Scientist: A lysine juts from a helix of our target, a GNAT family acetyltransferase from Cytophagales, beside a small hydrophobic patch. How does our 82-residue minibinder meet it?

Target: MKTLLKENIYIETASVQDAELLADLQCKMAWETEEYMLDRNTVLQGLQALFNDVSKGIYYKVTHNEQVIGCMLNTFEWSEWRNGYVLWIQSLYIVPEFRAQGLFKLMYQYLQHKVKADNNLMGIRLYVDKTNVKASQVYKAIGMSDEHYTFFEWLNE

Starting binder: SSVSERVFSRQLNRLLERKEQGEGKLTSDELREMASRLQEAAQENPGDSDLAMAFEAVRALAEQHEEVDIDEVINLFRAFLQ

The predicted pose of the binder on its target:
């Protein structure tokens, strides 16, 4: 089911038929933002696994006249304190020619509406590279807070 | 980019002049006008993600607030000029 974001631009859940395109978009994003050559085969396998198991997450695609111009992944965090799930925004990408049209805020509002309409969804989180102070300004401006937590990680490499 | 740096520097200088003249707040309408200028620059330079992000941030402030402390907007453009 498509949801209208603005004139001729829709958001909808992606499916396994979109996996190759989504992998390409993620590789573009990794190169554009970090000059990092993402392993496309690993990403494609991860997408296929995700489309076979809804508990891993829900991928969205954003389309203009049936052409995919953006995407994002939601994953789920169980919060026993809230007795519900917090949605994480990950892998969000909008192709350059569709930027500066307010699409990020519209995609965020789409998720806010889902959270408000579902008693099992309690909020929205994301993380951002500490050095990406510019993206942080966008997240603050739409009403998200970075005042309470710092993200720490250890990866099995 | 040199384009985004010129755009952000111009906006920052205008804000600093207004603050020196005693203005402490920007209205939603002023922020929307600023966002419109950023949008035009971003659409003319679609590979410049800084222009696009600055537009998104300023537009969001305008849509969520009737007024914003001028220092918040000054600090926003300083972050984009780092």
């Amino acid at each position: 089911m498509k949801t209208l974001l603005k004139e001729n631009i829709y958001i909808e859940t992606a499916s396994v038929q979109d996996a190759e395109l989504l992998a390409d978009l993620q590789c573009k994003m990794a190169w554009e933002t970090e000059e990092y050559m993402l392993d496309r085969n690993t990403v494609l396998q991860g997408l296929q696994a995700l489309f076979n198991d809804v508990s891993k997450g829900i991928y969205y695609k954003v389309t203009h006249n049936e052409q995919v111009i953006g995407c994002m992944l939601n994953t789920f965090e169980w919060s026993e304190w809230r007795n519900g799930y917090v949605l994480w925004i990950q892998s969000l990408y909008i192709v350059p020619e569709f930027r500066a049209q307010g699409l990020f805020k519209l995609m965020y509002q789409y998720l806010q509406h889902k959270v408000k309409a579902d008693n099992n969804l309690m909020g929205i989180r994301l993380y951002v590279d500490k050095t990406n102070v510019k993206a942080s300004q966008v997240y603050k401006a739409i009403g998200m807070s970075d005042e309470h937590y710092t993200f720490f990680e250890w990866l099995n490499e | 980019s040199s384009v985004s740096e010129r755009v952000f520097s111009r906006q920052l200088n205008r804000l600093l002049e207004r603050k020196e003249q005693g203005e402490g707040k920007l209205t939603s309408d002023e922020l929307r006008e600023m966002a419109s200028r950023l949008q035009e620059a971003a659409q003319e330079n679609p590979g410049d993600s800084d222009l696009a992000m600055a537009f998104e941030a300023v537009r969001a402030l305008a849509e969520q607030h009737e007024e914003v402390d001028i220092d918040e907007v000054i600090n926003l453009f300083r972050a984009f000029l780092q």

Colleague: That lysine, K134, forms a salt bridge with binder D50. The binder's third helix lies across the target's V138, A141 and I142 and its loop around A100, while the fourth helix reaches target Q137. All structures and binding outcomes here are computed, not measured. Each round is compared with the reference, the best design so far.

Scientist: Is the binder substitution S49R, in helix 3, bad news for binding?

Colleague: Neither good nor bad, by prediction. Serine only grazes target R99. Arginine meets target T33 and forms a salt bridge with E32, but sits near the positive R99, so attraction and repulsion may cancel. The reference stays.

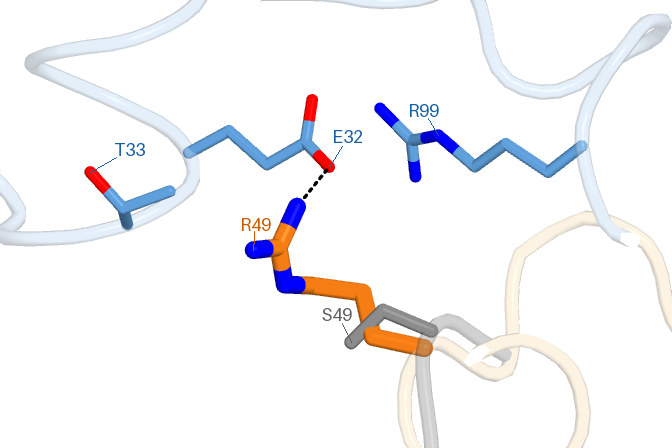
S49R beside target E32, T33 and R99, with the old side chain gray, the new one orange and target residues blue. Dashes in these pictures mark polar contacts in a single prediction; a bond that most other predictions lack is treated as absent in the text.

Scientist: What is the net effect of M53Q and E63W in helix 3, with L76R in helix 4?

Colleague: A large predicted loss. M53 rests against target K134, A135 and V138, E63 pairs with target K105, and L76 brushes Q137. The variant cannot be placed reliably. Giving up both a hydrophobic contact and a charge pair could explain that, but no single substitution can be blamed.

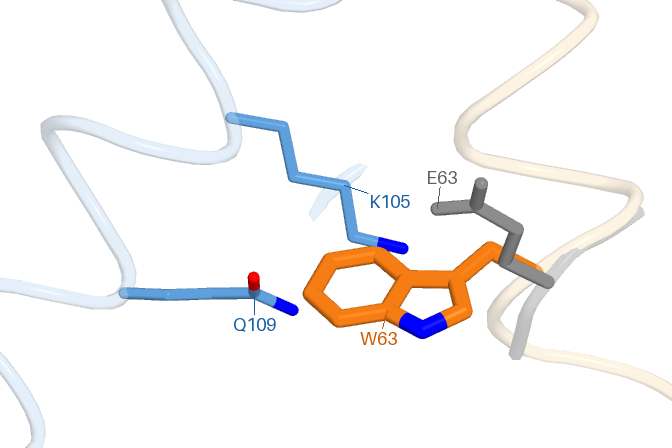
E63W laid onto the earlier design's pose, with target K105 and Q109.

Scientist: If built, would E72F, in helix 4, beat the reference?

Colleague: Probably not; it is predicted to fall short. Neither side chain keeps steady contact with the target. Binder E56 loses its packing on target V138, though the contacts don't show why.

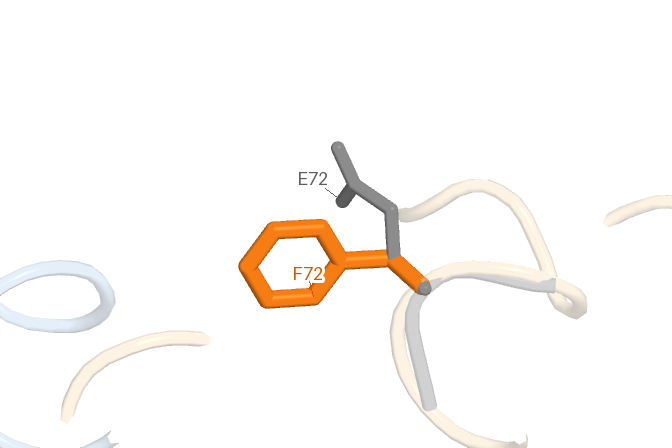
E72F, with no target residue close enough to draw.

Scientist: What affinity change is expected for F55W, in helix 3?

Colleague: A large predicted decrease. Phenylalanine lies against A100 and Q101 in the target loop. Tryptophan also reaches G102, while binder E56 loses its packing and backbone hydrogen bond there. The bigger ring may crowd out its neighbour.

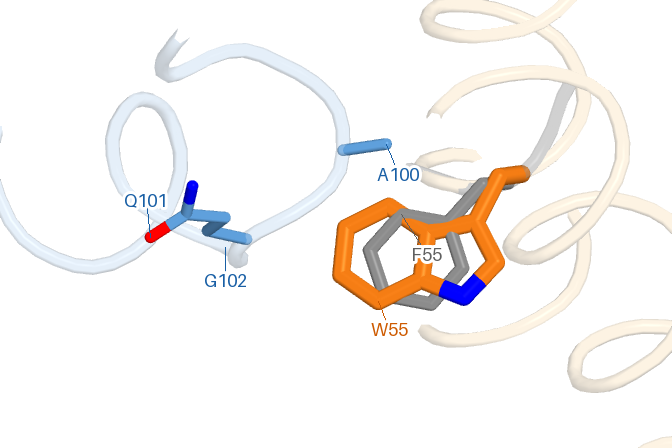
F55W with target A100, Q101 and G102.

Scientist: How would you describe the impact of F55M?

Colleague: Strongly negative, in the prediction. Methionine touches the same target residues, A100 and Q101, so the contacts alone don't explain it. With tryptophan also faring poorly, I infer that this loop suits a flat ring of phenylalanine's size.

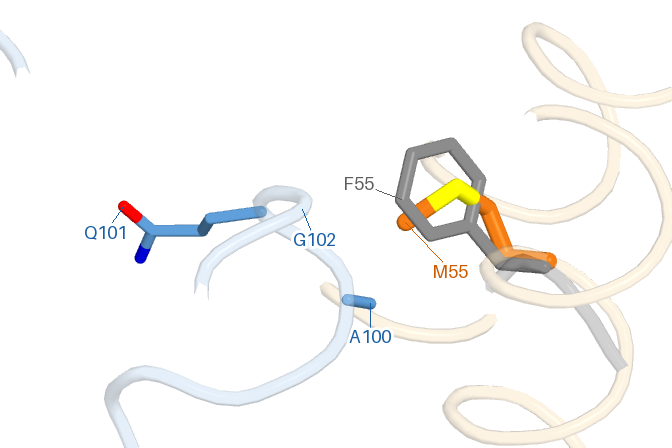
F55M with target A100, Q101 and G102.

Scientist: Does D50Q, in helix 3, lose or gain affinity?

Colleague: It is predicted to lose a great deal. Aspartate nestles against target K134 and pairs with its charge, whereas the glutamine variant has no dependable bound arrangement. A neutral amide cannot form that salt bridge, which may help anchor the helix.

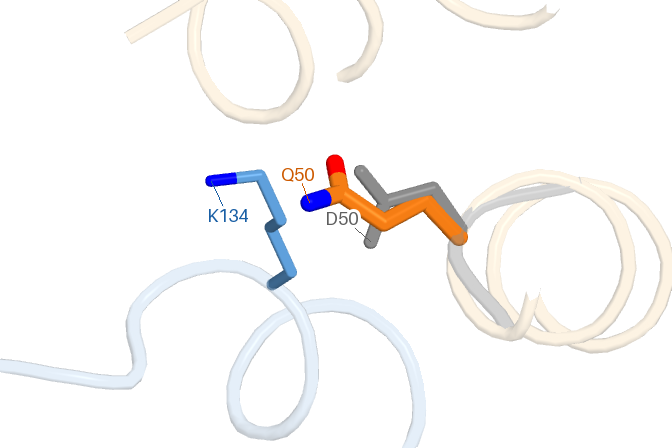
D50Q with target K134.

Scientist: Are E56D and Q64L in helix 3, with N75E in helix 4, bad news?

Colleague: No, good news for predicted binding, and all three enter the reference. The shorter D56 keeps target V138 but gives up G102. L64 trades a hydrogen bond to the backbone of target I142 for packing on K105, while still touching I142. E75 just reaches target Q137, where asparagine had no steady contact. Binder E63 also gains packing on K105, and F80 loses it on Q137. Leucine plausibly suits the greasy I142, but the credit can't be divided.

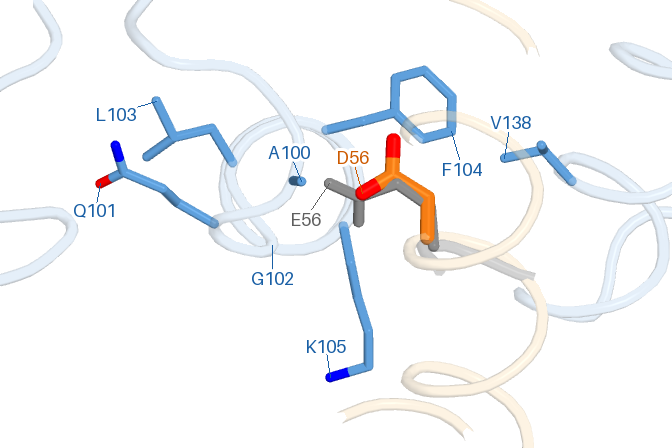
E56D with the target stretch from A100 to K105, and V138.

Scientist: What is the net effect of adding R59D, in helix 3?

Colleague: A large predicted gain, and it is carried forward. Arginine has no lasting target partner, whereas aspartate forms a salt bridge with target K105. Binder E63 also gains a hydrogen bond to target Q109. Reversing the charge gives K105 a second acidic partner and probably removes some repulsion.

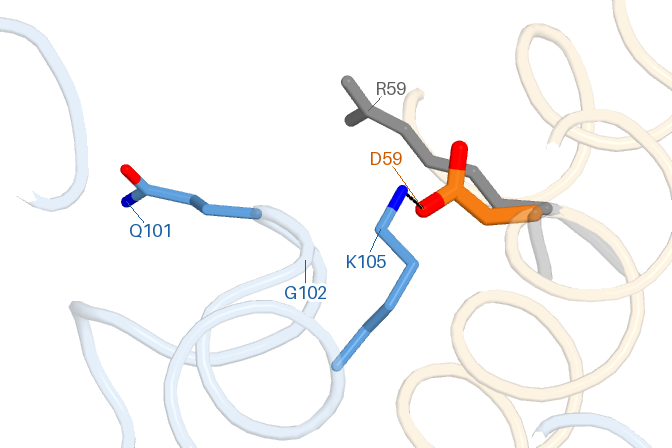
R59D with target Q101, G102 and K105.

Scientist: Would a D56K variant beat this new reference?

Colleague: Probably not; it is computed to fall far short. Lysine keeps aspartate's contact with target V138 and adds F104. The likely cost is a positive charge beside hydrophobic residues and near target K105, so extra contact need not help.

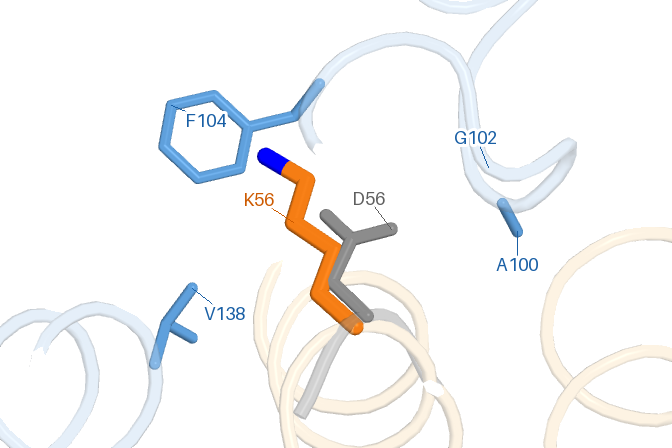
D56K with target A100, G102, F104 and V138.

Scientist: What affinity change is expected from A57E and L61V in helix 3, plus L76Y?

Colleague: A steep predicted decrease. In the reference, A57 sits on target V138, L61 on A141 and L76 on Q137. The variant's placement is too uncertain to read contacts from. Glutamate may fit badly where a methyl group meets valine, though the other substitutions could contribute.

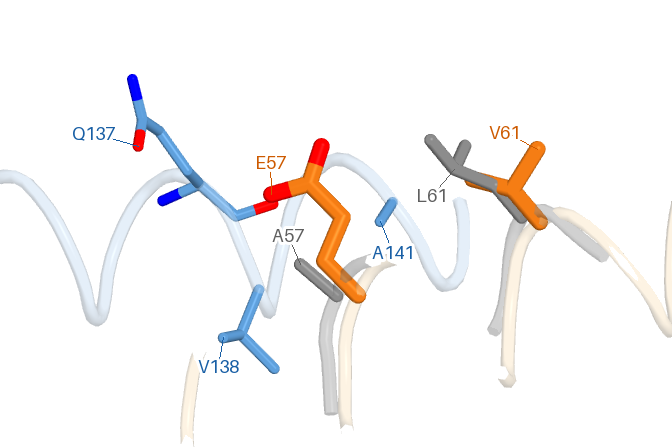
A57E and L61V with target Q137, V138 and A141.

Scientist: What is the impact of A42E in helix 2, with A60R and L64F in helix 3?

Colleague: Very negative, as modelled. A42 skims target A100, A60 fits against A141 and I142, and L64 leans on I142. No trustworthy complex emerges for the variant. Arginine may be too long and too charged for that hydrophobic patch, but this round doesn't isolate it.

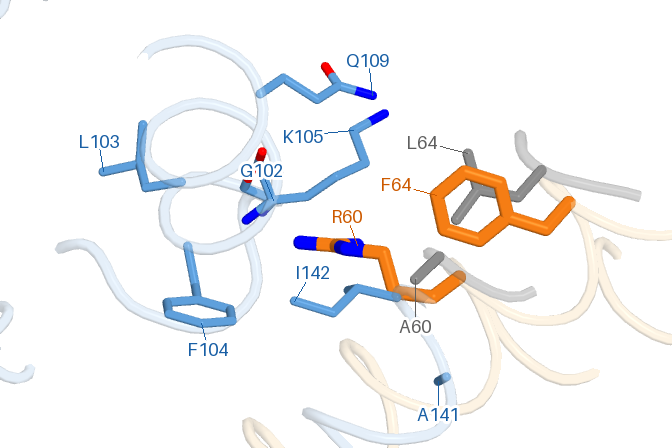
A60R and L64F with target residues including K105, Q109, A141 and I142.

Scientist: Does combining M53F and L61F with F80Y, in helix 4, lose or gain affinity?

Colleague: It loses heavily, by prediction. All three keep their target partners: K134, A135 and V138 for position 53, A141 for 61, and K134 and Q137 for 80. Tyrosine even adds a hydrogen bond to the K134 backbone, while binder A79 comes off Q137. That hardly explains so large a loss; perhaps the added bulk spoils a close fit.

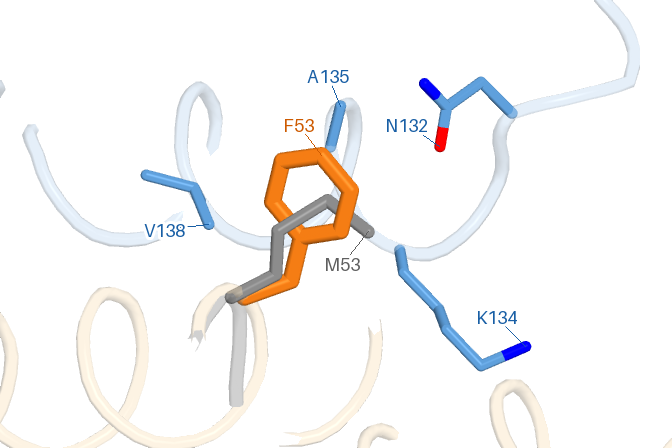
M53F with target N132, K134, A135 and V138.

Scientist: Are S49D and D50Q, with Q82E at the binder's tail, bad news?

Colleague: Yes, predicted binding is weaker. Q50 still touches target K134 but lacks the salt bridge. D49 pairs with target R99, which serine only grazed, yet approaches the negative E32. Binder A52 gains contact with target A100, and position 82 stays at the fringe of V133 and K134. The new charge pair apparently doesn't make up for the old one.

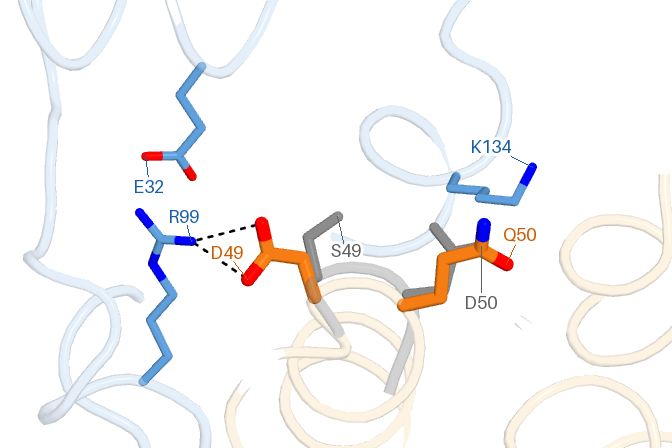
D50Q and S49D with target E32, R99 and K134.

Scientist: What is the net effect of D56Q, E72D and F80D?

Colleague: A large loss in computed binding. Position 56 still meets target V138, and 72 still has no steady partner. D80 keeps target K134 but loses Q137, as does binder A79, and binder D50 parts from K134 altogether. New backbone hydrogen bonds, linking binder E75 to Q137 and L76 to K134, don't compensate. Replacing the ring with an acid may rearrange the region around K134, although D56Q could matter too.

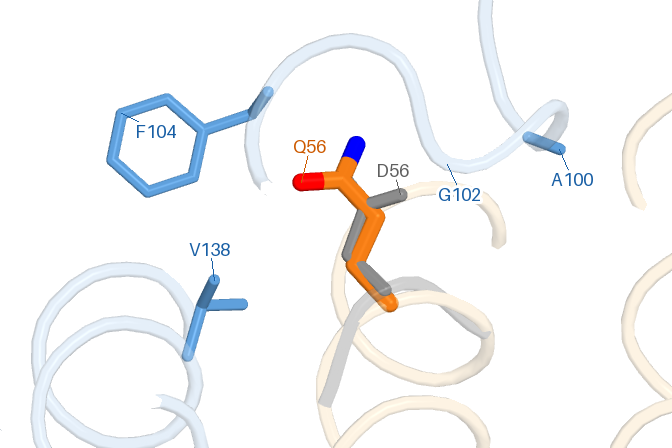
D56Q with target A100, G102, F104 and V138.

Scientist: Would E75Q, if built, beat the reference?

Colleague: Probably not; they are predicted to be even, so E75 stays. Glutamate only brushes target Q137 and glutamine holds no steady contact, which suggests this charge contributes little.

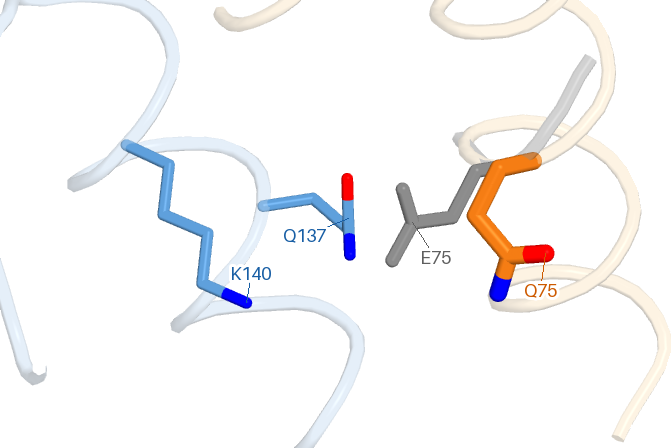
E75Q with target Q137 and K140.

Scientist: What affinity change is expected for A52L, F55Y and A57H, all in helix 3?

Colleague: A sharp predicted decrease. A52 ordinarily lies against target R99, F55 against A100 and Q101, and A57 against V138. With all three enlarged, the binder finds no convincing position. Crowding is a reasonable guess, but I can't say at which site.

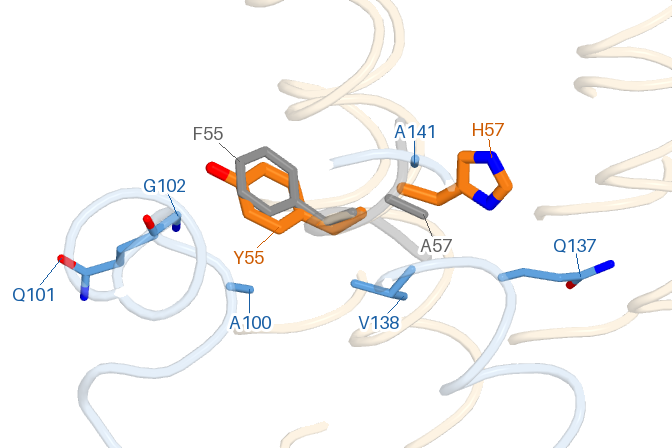
F55Y and A57H with target residues including A100, Q101 and V138.

Scientist: How would you describe the impact of M53R?

Colleague: Negative, the prediction says. Arginine reaches the same target residues as methionine: K134, A135 and V138. Its long stem may mimic methionine, but its positive tip probably suits neither the hydrophobic patch nor the neighbouring lysine.

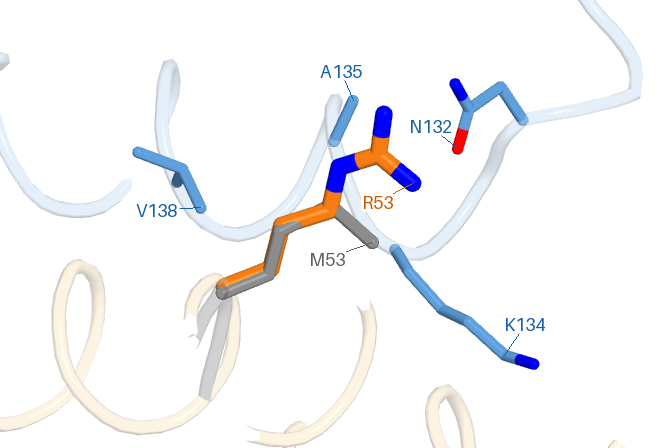
M53R with target N132, K134, A135 and V138.

Scientist: Does E75D lose or gain affinity?

Colleague: Neither, as computed, and the reference stands. The shorter acid drops glutamate's faint contact with target Q137. Like E75Q, this points to a tolerant position at the edge of the interface.

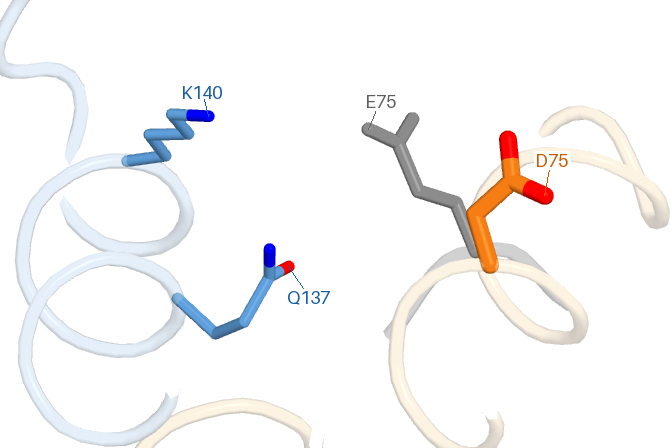
E75D with target Q137 and K140.

Scientist: Which design comes out best overall?

Colleague: The one carrying E56D, R59D, Q64L and N75E. It is predicted to bind far better than the start, with a confidently modelled interface.

Final binder: SSVSERVFSRQLNRLLERKEQGEGKLTSDELREMASRLQEAAQENPGDSDLAMAFDAVDALAELHEEVDIDEVIELFRAFLQ

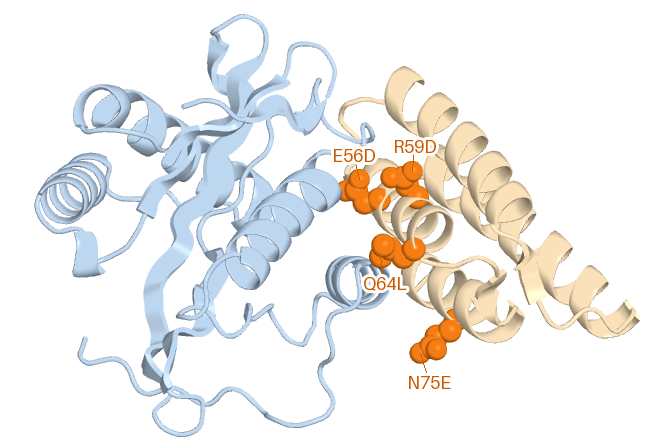
The whole final complex, with the target pale blue, the binder pale orange and side chains that differ from the start as orange spheres.

Scientist: So what does this target want from a binder?

Colleague: The predictions favor a snug hydrophobic helix face with acids at both ends. Binder D50 pairs with target K134, while D59 and E63 pair with target K105. Single substitutions support the acids at 50 and 59, a flexible, uncharged methionine at 53 and phenylalanine at 55, against the target loop. Aspartate is also strongly favored over lysine at 56.

The evidence elsewhere comes from combined substitutions, so it is less certain. It favors keeping small alanines at binder positions 52, 57 and 60, leucines at 61 and 64 over target A141 and I142, and binder L76 and F80 against target Q137. Position 75 has some freedom. The predictions argue against neutralizing D50, putting positive charge at 53, 56 or 59, and adding bulk to the closely packed face, even when the larger side chain touches more of the target.